Engineer: The surface this nanobody covers, on an HNH nuclease domain-containing protein from Mycoplasmatota, spans the aromatic end of a helix, several strands and nearby loops.

The target is MALINQKKAMEIWEFWLGNKTEDKDFAGRRIVKSAYNVRNSVCGWNIDHLIPITKGGKTTYGNCYPINIKTNEIKADQTTWTDNNTRWQVQKIEPTEYENSDGSTSLVKTYNYIPIDQD

The starting binder is QVQLVESGGGLVQPGGSLRLSCAASGFSLSDYVMGWFRQDPGKEREFVAALNVSARLRAYADSVKGRFTISRDNAKNTLYLQMNNPKPEDTAVYYCARSPTGFFAYYPSSFDYWGQGTQVTVSS

Predicted complex (target, then binder):
């Protein structure tokens, strides 16, 4: 099990969620920034590789998202799965524009969680 | 009382410009992913642009890239869509929308509050 260290996890959190200290992940489960890898908490979170490492995914901002530990356990290494009566799929989407600290703009190759069916 | 009120729609000539505004009340724009969508009668809502909670991440539909810019003014709690070089196919009702979370998604079902819309008509 390869864990992203806390510093990098905070950078990934801030990339997607800015200054927020809590939120919900794509599946609606709570995440609290201070609870990184706190597995005995209902709001513990870690980093999901949307395309899993085992399937050739890379550790890039566009392939890494903070999600609740339970959400990550349900998804595991799947790229299509069901969670809370929603069928989810990982898809490559159009690159996201990111404004760097120096004011320049970068394009970030991005994957996302896409709902395809609901019961 | 979450409320989104769009304004700034109207008639514009091709190649001109128009800025849409979305005044938000009952919440802070900086806590949510915000988006612009548009809709022709009889069609599904189409994604136009999205802005994440920090305003550093922006996404655009391929059809508007390089022409439209999403932005916000936190002091006015207002979201903007700058529409440069509009084309007749940009004619639609434009909606401002709020996601319930900071999850950066931009399909319509990921948004829980919608404005009433503002009509943009690009003359042919």
């Amino acid at each position: 099990m390869a864990l992203i260290n806390q510093k990098k996890a905070m950078e990934i959190w801030e990339f997607w969620l800015g200054n927020k200290t809590e939120d919900k992940d794509f599946a609606g489960r709570r995440i609290v920034k201070s609870a990184y890898n706190v597995r005995n908490s209902v709001c513990g979170w870690n980093i999901d590789h949307l395309i899993p490492i085992t399937k050739g995914g890379k550790t890039t901002y566009g392939n890494c998202y903070p999600i609740n530990i339970k959400t990550n356990e349900i998804k595991a290494d799947q790229t299509t799965w069901t969670d809370n009566n929603t069928r989810w799929q990982v898809q490559k989407i159009e690159p996201t524009e990111y404004e760097n600290s120096d004011g320049s703009t970068s394009l970030v190759k991005t994957y996302n969680y896409i709902p395809i069916d609901q019961d | 009382q979450v409320q989104l009120v769009e304004s700034g729609g109207g008639l514009v000539q091709p190649g001109g410009s128009l800025r849409l505004s979305c005044a938000a009340s009952g919440f802070s724009l900086s806590d949510y992913v915000m988006g612009w969508f548009r809709q022709d009668p009889g069609k599904e809502r189409e994604f136009v642009a999205a802005l994440n909670v920090s305003a550093r991440l922006r996404a655009y539909a391929d059809s508007v890239k390089g022409r439209f810019t999403i932005s916000r003014d936190n002091a006015k709690n207002t979201l903007y869509l700058q529409m440069n070089n509009p084309k007749p196919e940009d004619t639609a009702v434009y909606y401002c929308a709020r996601s319930p979370t900071g999850f950066f998604a931009y399909y319509p079902s990921s948004f829980d509050y919608w404005g009433q819309g503002t009509q943009v008509t690009v003359s042919s």

Analyst: Every structure and binding outcome here is computed, not measured. Numbering is sequential along each chain, with no antibody scheme. Each mutant is compared with the template, the best design so far. Replacements are in the binder, and the residues they touch are the target's.

Engineer: Binder Ser54 grazes Gly18, Phe103 lies against Phe26 and Tyr113, and Tyr107 covers Ile114 and Pro115. How do serine 54 to asparagine, phenylalanine 103 to tyrosine and tyrosine 107 to arginine alter recognition?

Analyst: Predicted recognition worsens. Binder Tyr103 shifts toward Asp25 and Pro66, and Arg107 keeps only Ile114. The lost packing may contribute.

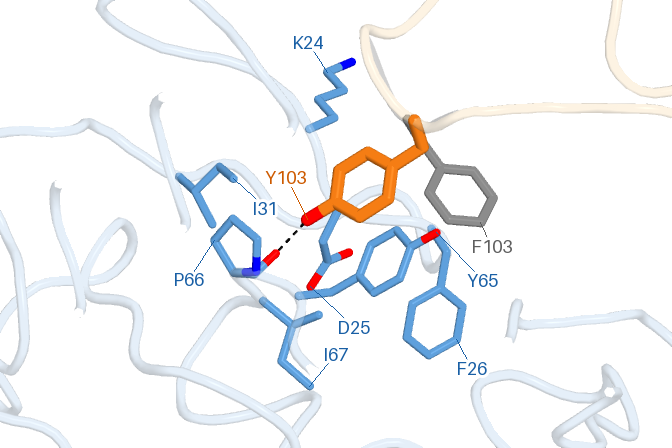
Phenylalanine 103 to tyrosine near target Phe26 and Pro66, with the old side chain gray, the new orange and the target blue. The close-ups each come from a single predicted structure, whose polar contacts are dashed; the text goes by what most predictions agree on, which may be fewer bonds.

Engineer: Binder Val53 touches Leu17 and Lys20, Gly102 hydrogen-bonds to Asp23, and Tyr106 touches Ile93. Do valine 53 to threonine, serine 54 to glutamine, glycine 102 to asparagine and tyrosine 106 to leucine compromise recognition?

Analyst: Yes, severely, in the prediction. Binder Asn102 still bonds to Asp23, but Thr53 loses valine's packing. A polar group may suit that nonpolar contact poorly.

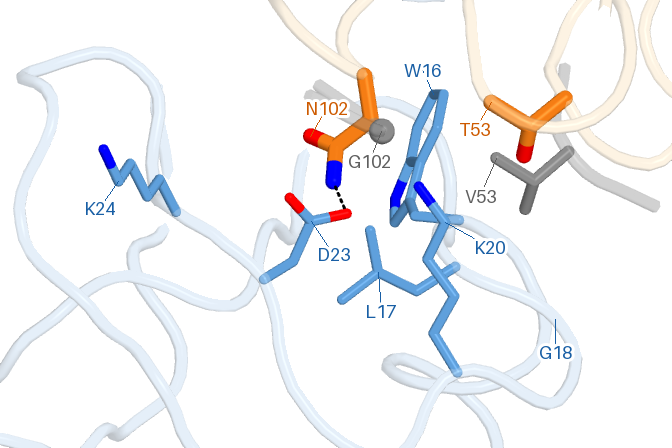
Glycine 102 to asparagine and valine 53 to threonine near target Leu17 and Asp23.

Engineer: Consider serine 54 to asparagine and tyrosine 107 to arginine with threonine 101 to serine, where threonine brushes Asp23 and Lys24. Do they raise, lower or preserve binding?

Analyst: They lower predicted binding. All three new residues only skim the target, and three hydrogen bonds disappear elsewhere, suggesting a looser fit.

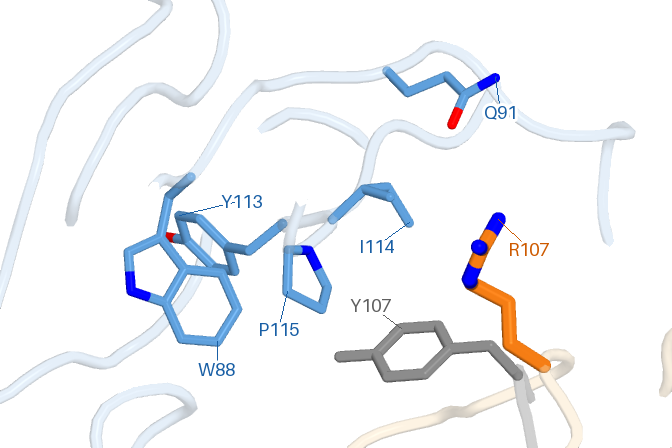
Tyrosine 107 to arginine near target Ile114 and Pro115.

Engineer: Binder Arg56 bonds to Tyr98 and Glu99. Tell me what arginine 56 to lysine, glycine 102 to serine, phenylalanine 103 to tyrosine and tyrosine 107 to arginine do to affinity.

Analyst: Computed affinity is about unchanged, so the template stays. Binder Lys56 keeps the backbone pairing with Glu99, while Ser102 bonds to Lys20, Asp23 and Tyr65, perhaps offsetting packing lost at 103 and 107.

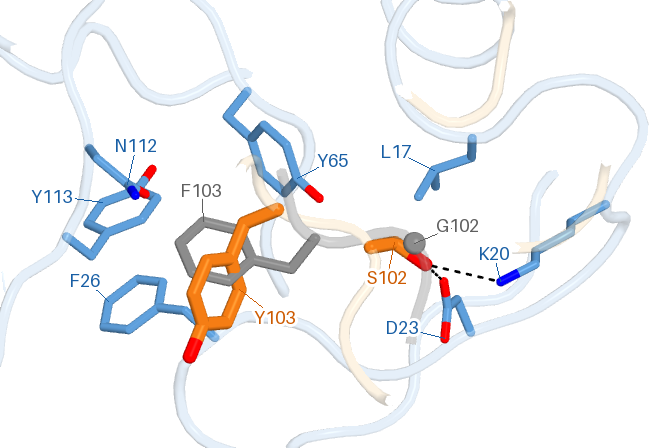
Phenylalanine 103 to tyrosine and glycine 102 to serine near target Asp23 and Tyr65.

Engineer: Binder Ala55 just reaches Glu99. Can I order alanine 55 to glycine, arginine 56 to lysine, phenylalanine 103 to tyrosine and tyrosine 107 to arginine without losing binding?

Analyst: No, binding is expected to drop. Binder Tyr103 leaves Phe26 and bonds to the Pro66 backbone. That shift, or glycine's flexibility, could be costly.

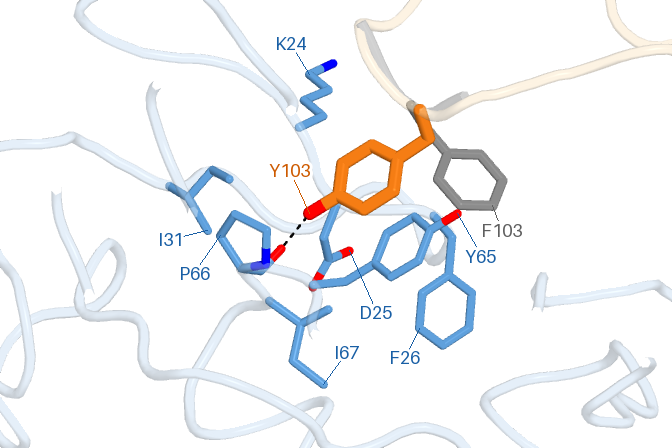
Phenylalanine 103 to tyrosine near target Asp25, Pro66 and Ile67.

Engineer: Binder Pro100 has no lasting contact. Should I prioritize proline 100 to glutamate, threonine 101 to serine, phenylalanine 103 to tyrosine and tyrosine 106 to isoleucine?

Analyst: Yes, predicted binding rises, and this becomes the template. Binder Tyr103 stays among Phe26, Tyr65 and Tyr113, adding hydrogen bonds to Asn112 and the Tyr113 backbone. Binder Ile106 retains Ile93, and Asn52 and Ser54 now bond to the Phe15 backbone. Adding bonds while keeping aromatic packing plausibly helps, though no replacement is isolated.

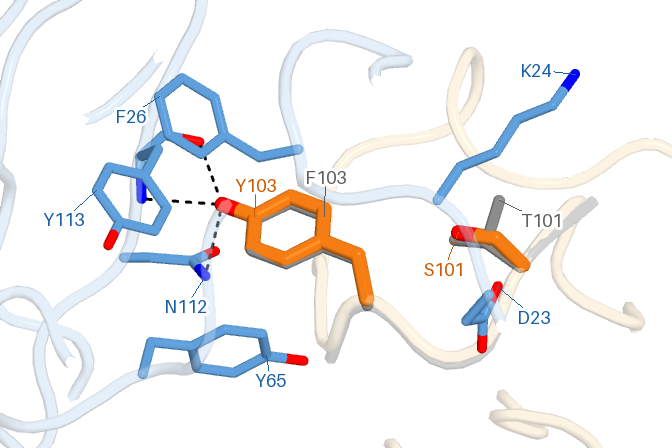
Phenylalanine 103 to tyrosine and threonine 101 to serine near target Asp23 and Tyr113.

Engineer: Binder Phe104 rests on Trp16 and Ile93, its backbone bonding to Tyr65 and Asn112. How do tyrosine 103 to isoleucine, phenylalanine 104 to tyrosine and isoleucine 106 to leucine alter recognition?

Analyst: Modelled recognition worsens. Binder Leu106 keeps Ile93, but positions 103 and 104 lose their hydrogen bonds, a likely cost.

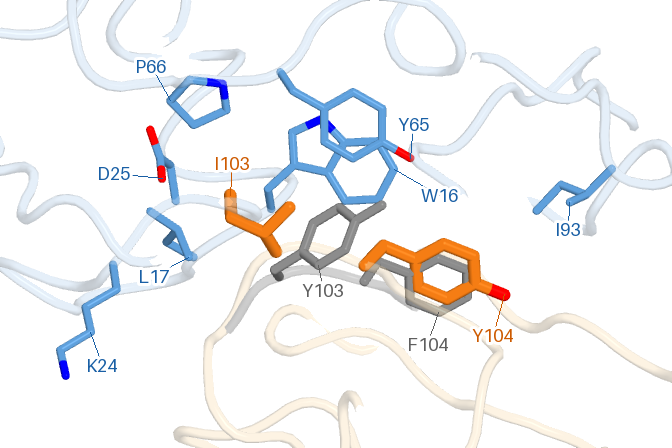
Tyrosine 103 to isoleucine and phenylalanine 104 to tyrosine near target Trp16 and Tyr65.

Engineer: Binder Arg56 now touches Phe15, and Leu57 sits against Phe15, Trp16 and Thr96. Do valine 53 to threonine, arginine 56 to methionine, leucine 57 to threonine and glycine 102 to arginine compromise recognition?

Analyst: Yes, predicted recognition suffers greatly, despite a salt bridge from binder Arg102 to Asp23. Packing against target Leu17 and the backbone pairing with Glu99 go, and binder Thr57 misses Trp16. These losses probably outweigh the charge pair.

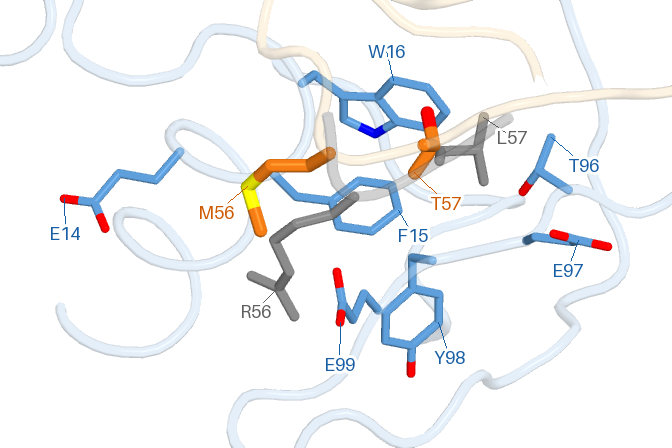
Leucine 57 to threonine and arginine 56 to methionine near target Phe15 and Glu99.

Engineer: Consider serine 54 to alanine, tyrosine 103 to serine and tyrosine 107 to tryptophan, at contacts with Phe15, Tyr113 and Pro115 respectively. Is binding raised, lowered or preserved?

Analyst: Roughly preserved, by prediction, and the template stays. Binder Ala54 loses its bond and Trp107 holds only Ile114, but Ser103 bonds to the Lys24 and Phe26 backbones, possibly compensating for the missing ring.

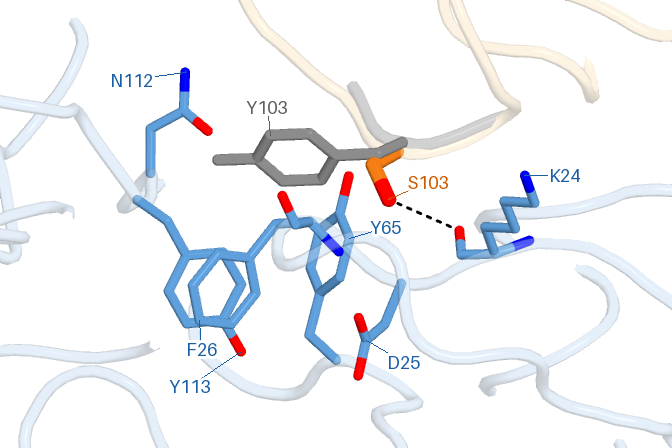
Tyrosine 103 to serine near target Lys24 and Phe26.

Engineer: Binder Asn52 bonds to Phe15 and leans on Trp16. Tell me what asparagine 52 to proline, leucine 57 to isoleucine and glycine 102 to threonine do to affinity.

Analyst: Computed affinity falls sharply. Binder Ile57 still packs, but Pro52, unable to donate a hydrogen bond, disengages. Positions 102 and 104 also lose their backbone bonds to target Tyr65. Both losses may matter.

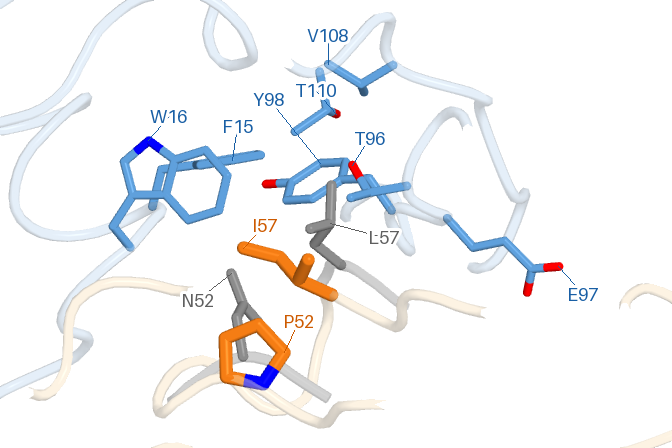
Leucine 57 to isoleucine and asparagine 52 to proline near target Phe15 and Trp16.

Engineer: Can I safely order asparagine 52 to tryptophan, tyrosine 103 to isoleucine and isoleucine 106 to leucine, at contacts with Phe15, Tyr113 and Ile93?

Analyst: No, expect much weaker binding. Binder Trp52 reaches Trp16 and Thr96, but positions 52, 54 and 56 all release Phe15, and Ile103 leaves Tyr113. Tryptophan's bulk may displace CDR2.

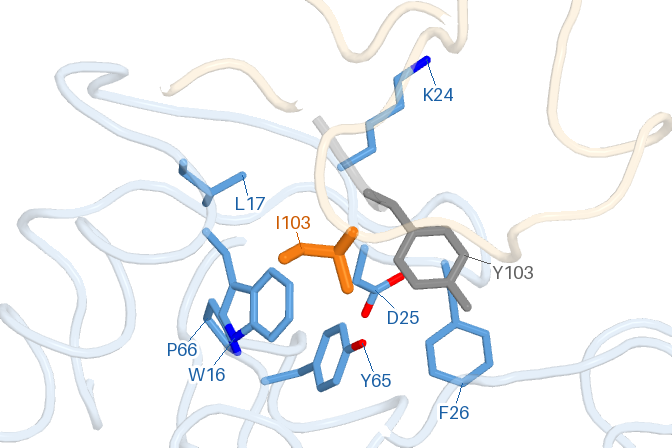
Tyrosine 103 to isoleucine near target Phe26 and Tyr65.

Engineer: Should I prioritize valine 53 to threonine, serine 54 to isoleucine, leucine 57 to valine and phenylalanine 104 to glycine? All four current residues touch the target helix.

Analyst: No, predicted binding falls steeply. Binder Ile54 lacks serine's hydrogen bond, and Gly104 has no side chain to cover Trp16 and Ile93, probably leaving a gap.

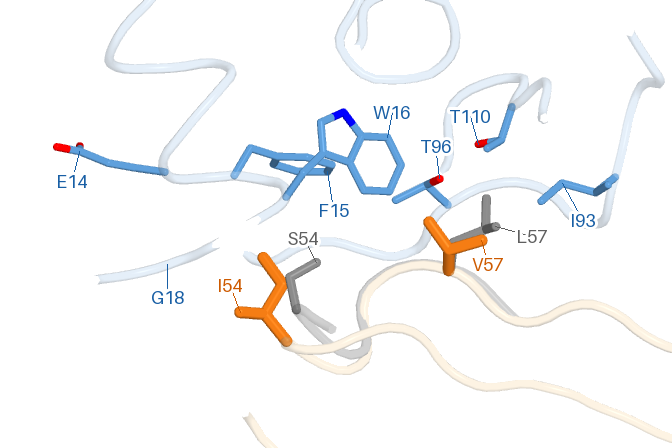
Leucine 57 to valine and serine 54 to isoleucine near target Phe15 and Trp16, with the old binder overlaid on the new pose.

Engineer: Binder Ser30 has no stable contact, Ala105 grazes Asn112, and Tyr107 covers Ile114 and Pro115. How do serine 30 to threonine, alanine 105 to serine and tyrosine 107 to arginine alter recognition?

Analyst: Predicted recognition improves, making this the template. Binder Arg107 packs where tyrosine does, and the other two add no contacts, so the contacts don't explain the gain.

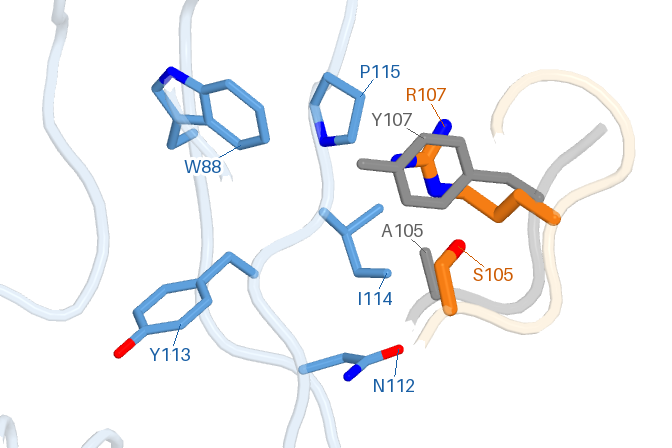
Tyrosine 107 to arginine and alanine 105 to serine near target Asn112, Ile114 and Pro115.

Engineer: Do valine 53 to threonine, phenylalanine 104 to leucine and isoleucine 106 to alanine, at contacts with Leu17, Trp16 and Ile93, compromise recognition?

Analyst: Yes, modelled recognition is far worse. Binder Thr53 only brushes the helix, Leu104 keeps just its backbone bond to Asn112, and Ala106 loses Ile93. Reduced hydrophobic burial is the likely cause.

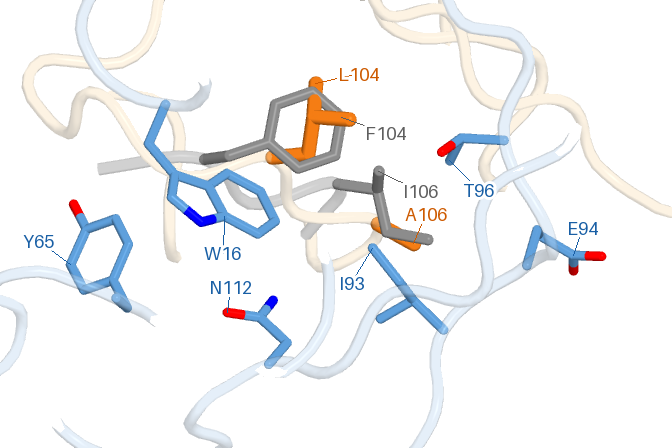
Phenylalanine 104 to leucine and isoleucine 106 to alanine near target Trp16 and Ile93.

Engineer: Consider asparagine 52 to lysine, phenylalanine 104 to leucine and isoleucine 106 to proline, at contacts with Phe15, Trp16 and Ile93. Does binding rise, fall or hold?

Analyst: It is predicted to fall greatly. No reliable pose emerges, so the new contacts are unknown. Disturbing CDR2 and CDR3 together may be too much.

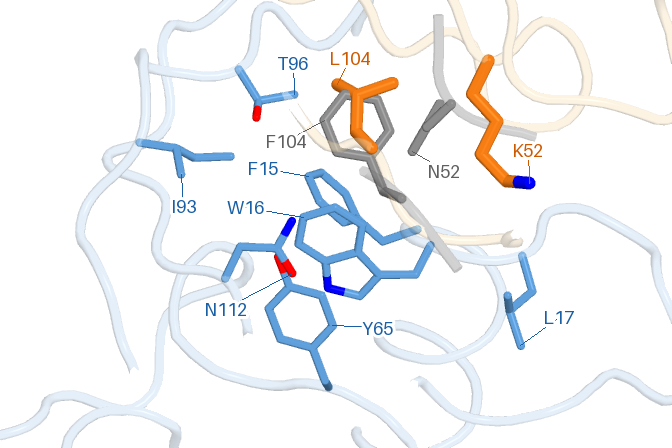
Phenylalanine 104 to leucine and asparagine 52 to lysine near target Phe15 and Trp16.

Engineer: Which design is best overall?

Analyst: The template carrying Thr30, Glu100, Ser101, Tyr103, Ser105, Ile106 and Arg107. It is predicted to bind better than the start, with a confidently modelled interface.

Its sequence is QVQLVESGGGLVQPGGSLRLSCAASGFSLTDYVMGWFRQDPGKEREFVAALNVSARLRAYADSVKGRFTISRDNAKNTLYLQMNNPKPEDTAVYYCARSESGYFSIRPSSFDYWGQGTQVTVSS

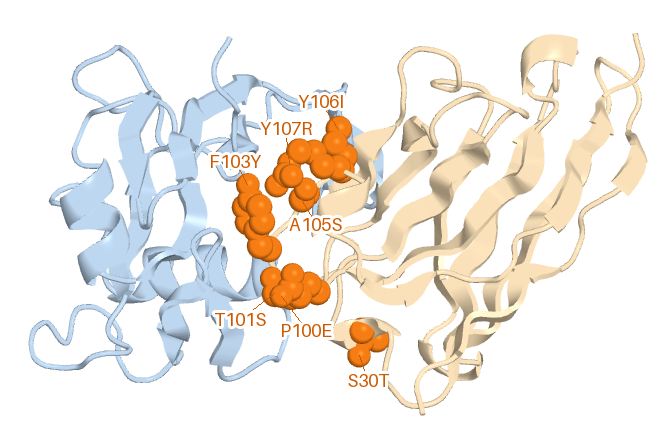
The final complex, target pale blue and binder pale orange, with side chains that differ from the start as orange spheres.

Engineer: What does this target want from a binder?

Analyst: The predictions favor hydrophobic cover for target Phe15, Trp16, Leu17 and Ile93, supplied by binder Val53, Leu57, Phe104 and Ile106. They favor small hydrogen-bond donors at binder 52 and 54, and backbone pairing from 56 and 58 to the target strand. In CDR3, they favor glycine or serine at 102 and tyrosine at 103 when it stays among the target's aromatics, while 107 accepts arginine or an aromatic ring.

They argue against proline or large residues at 52, threonine at 53, anything larger than serine at 102, and replacing Leu57 or Phe104. These replacements all come in combinations, so each individual preference remains an inference.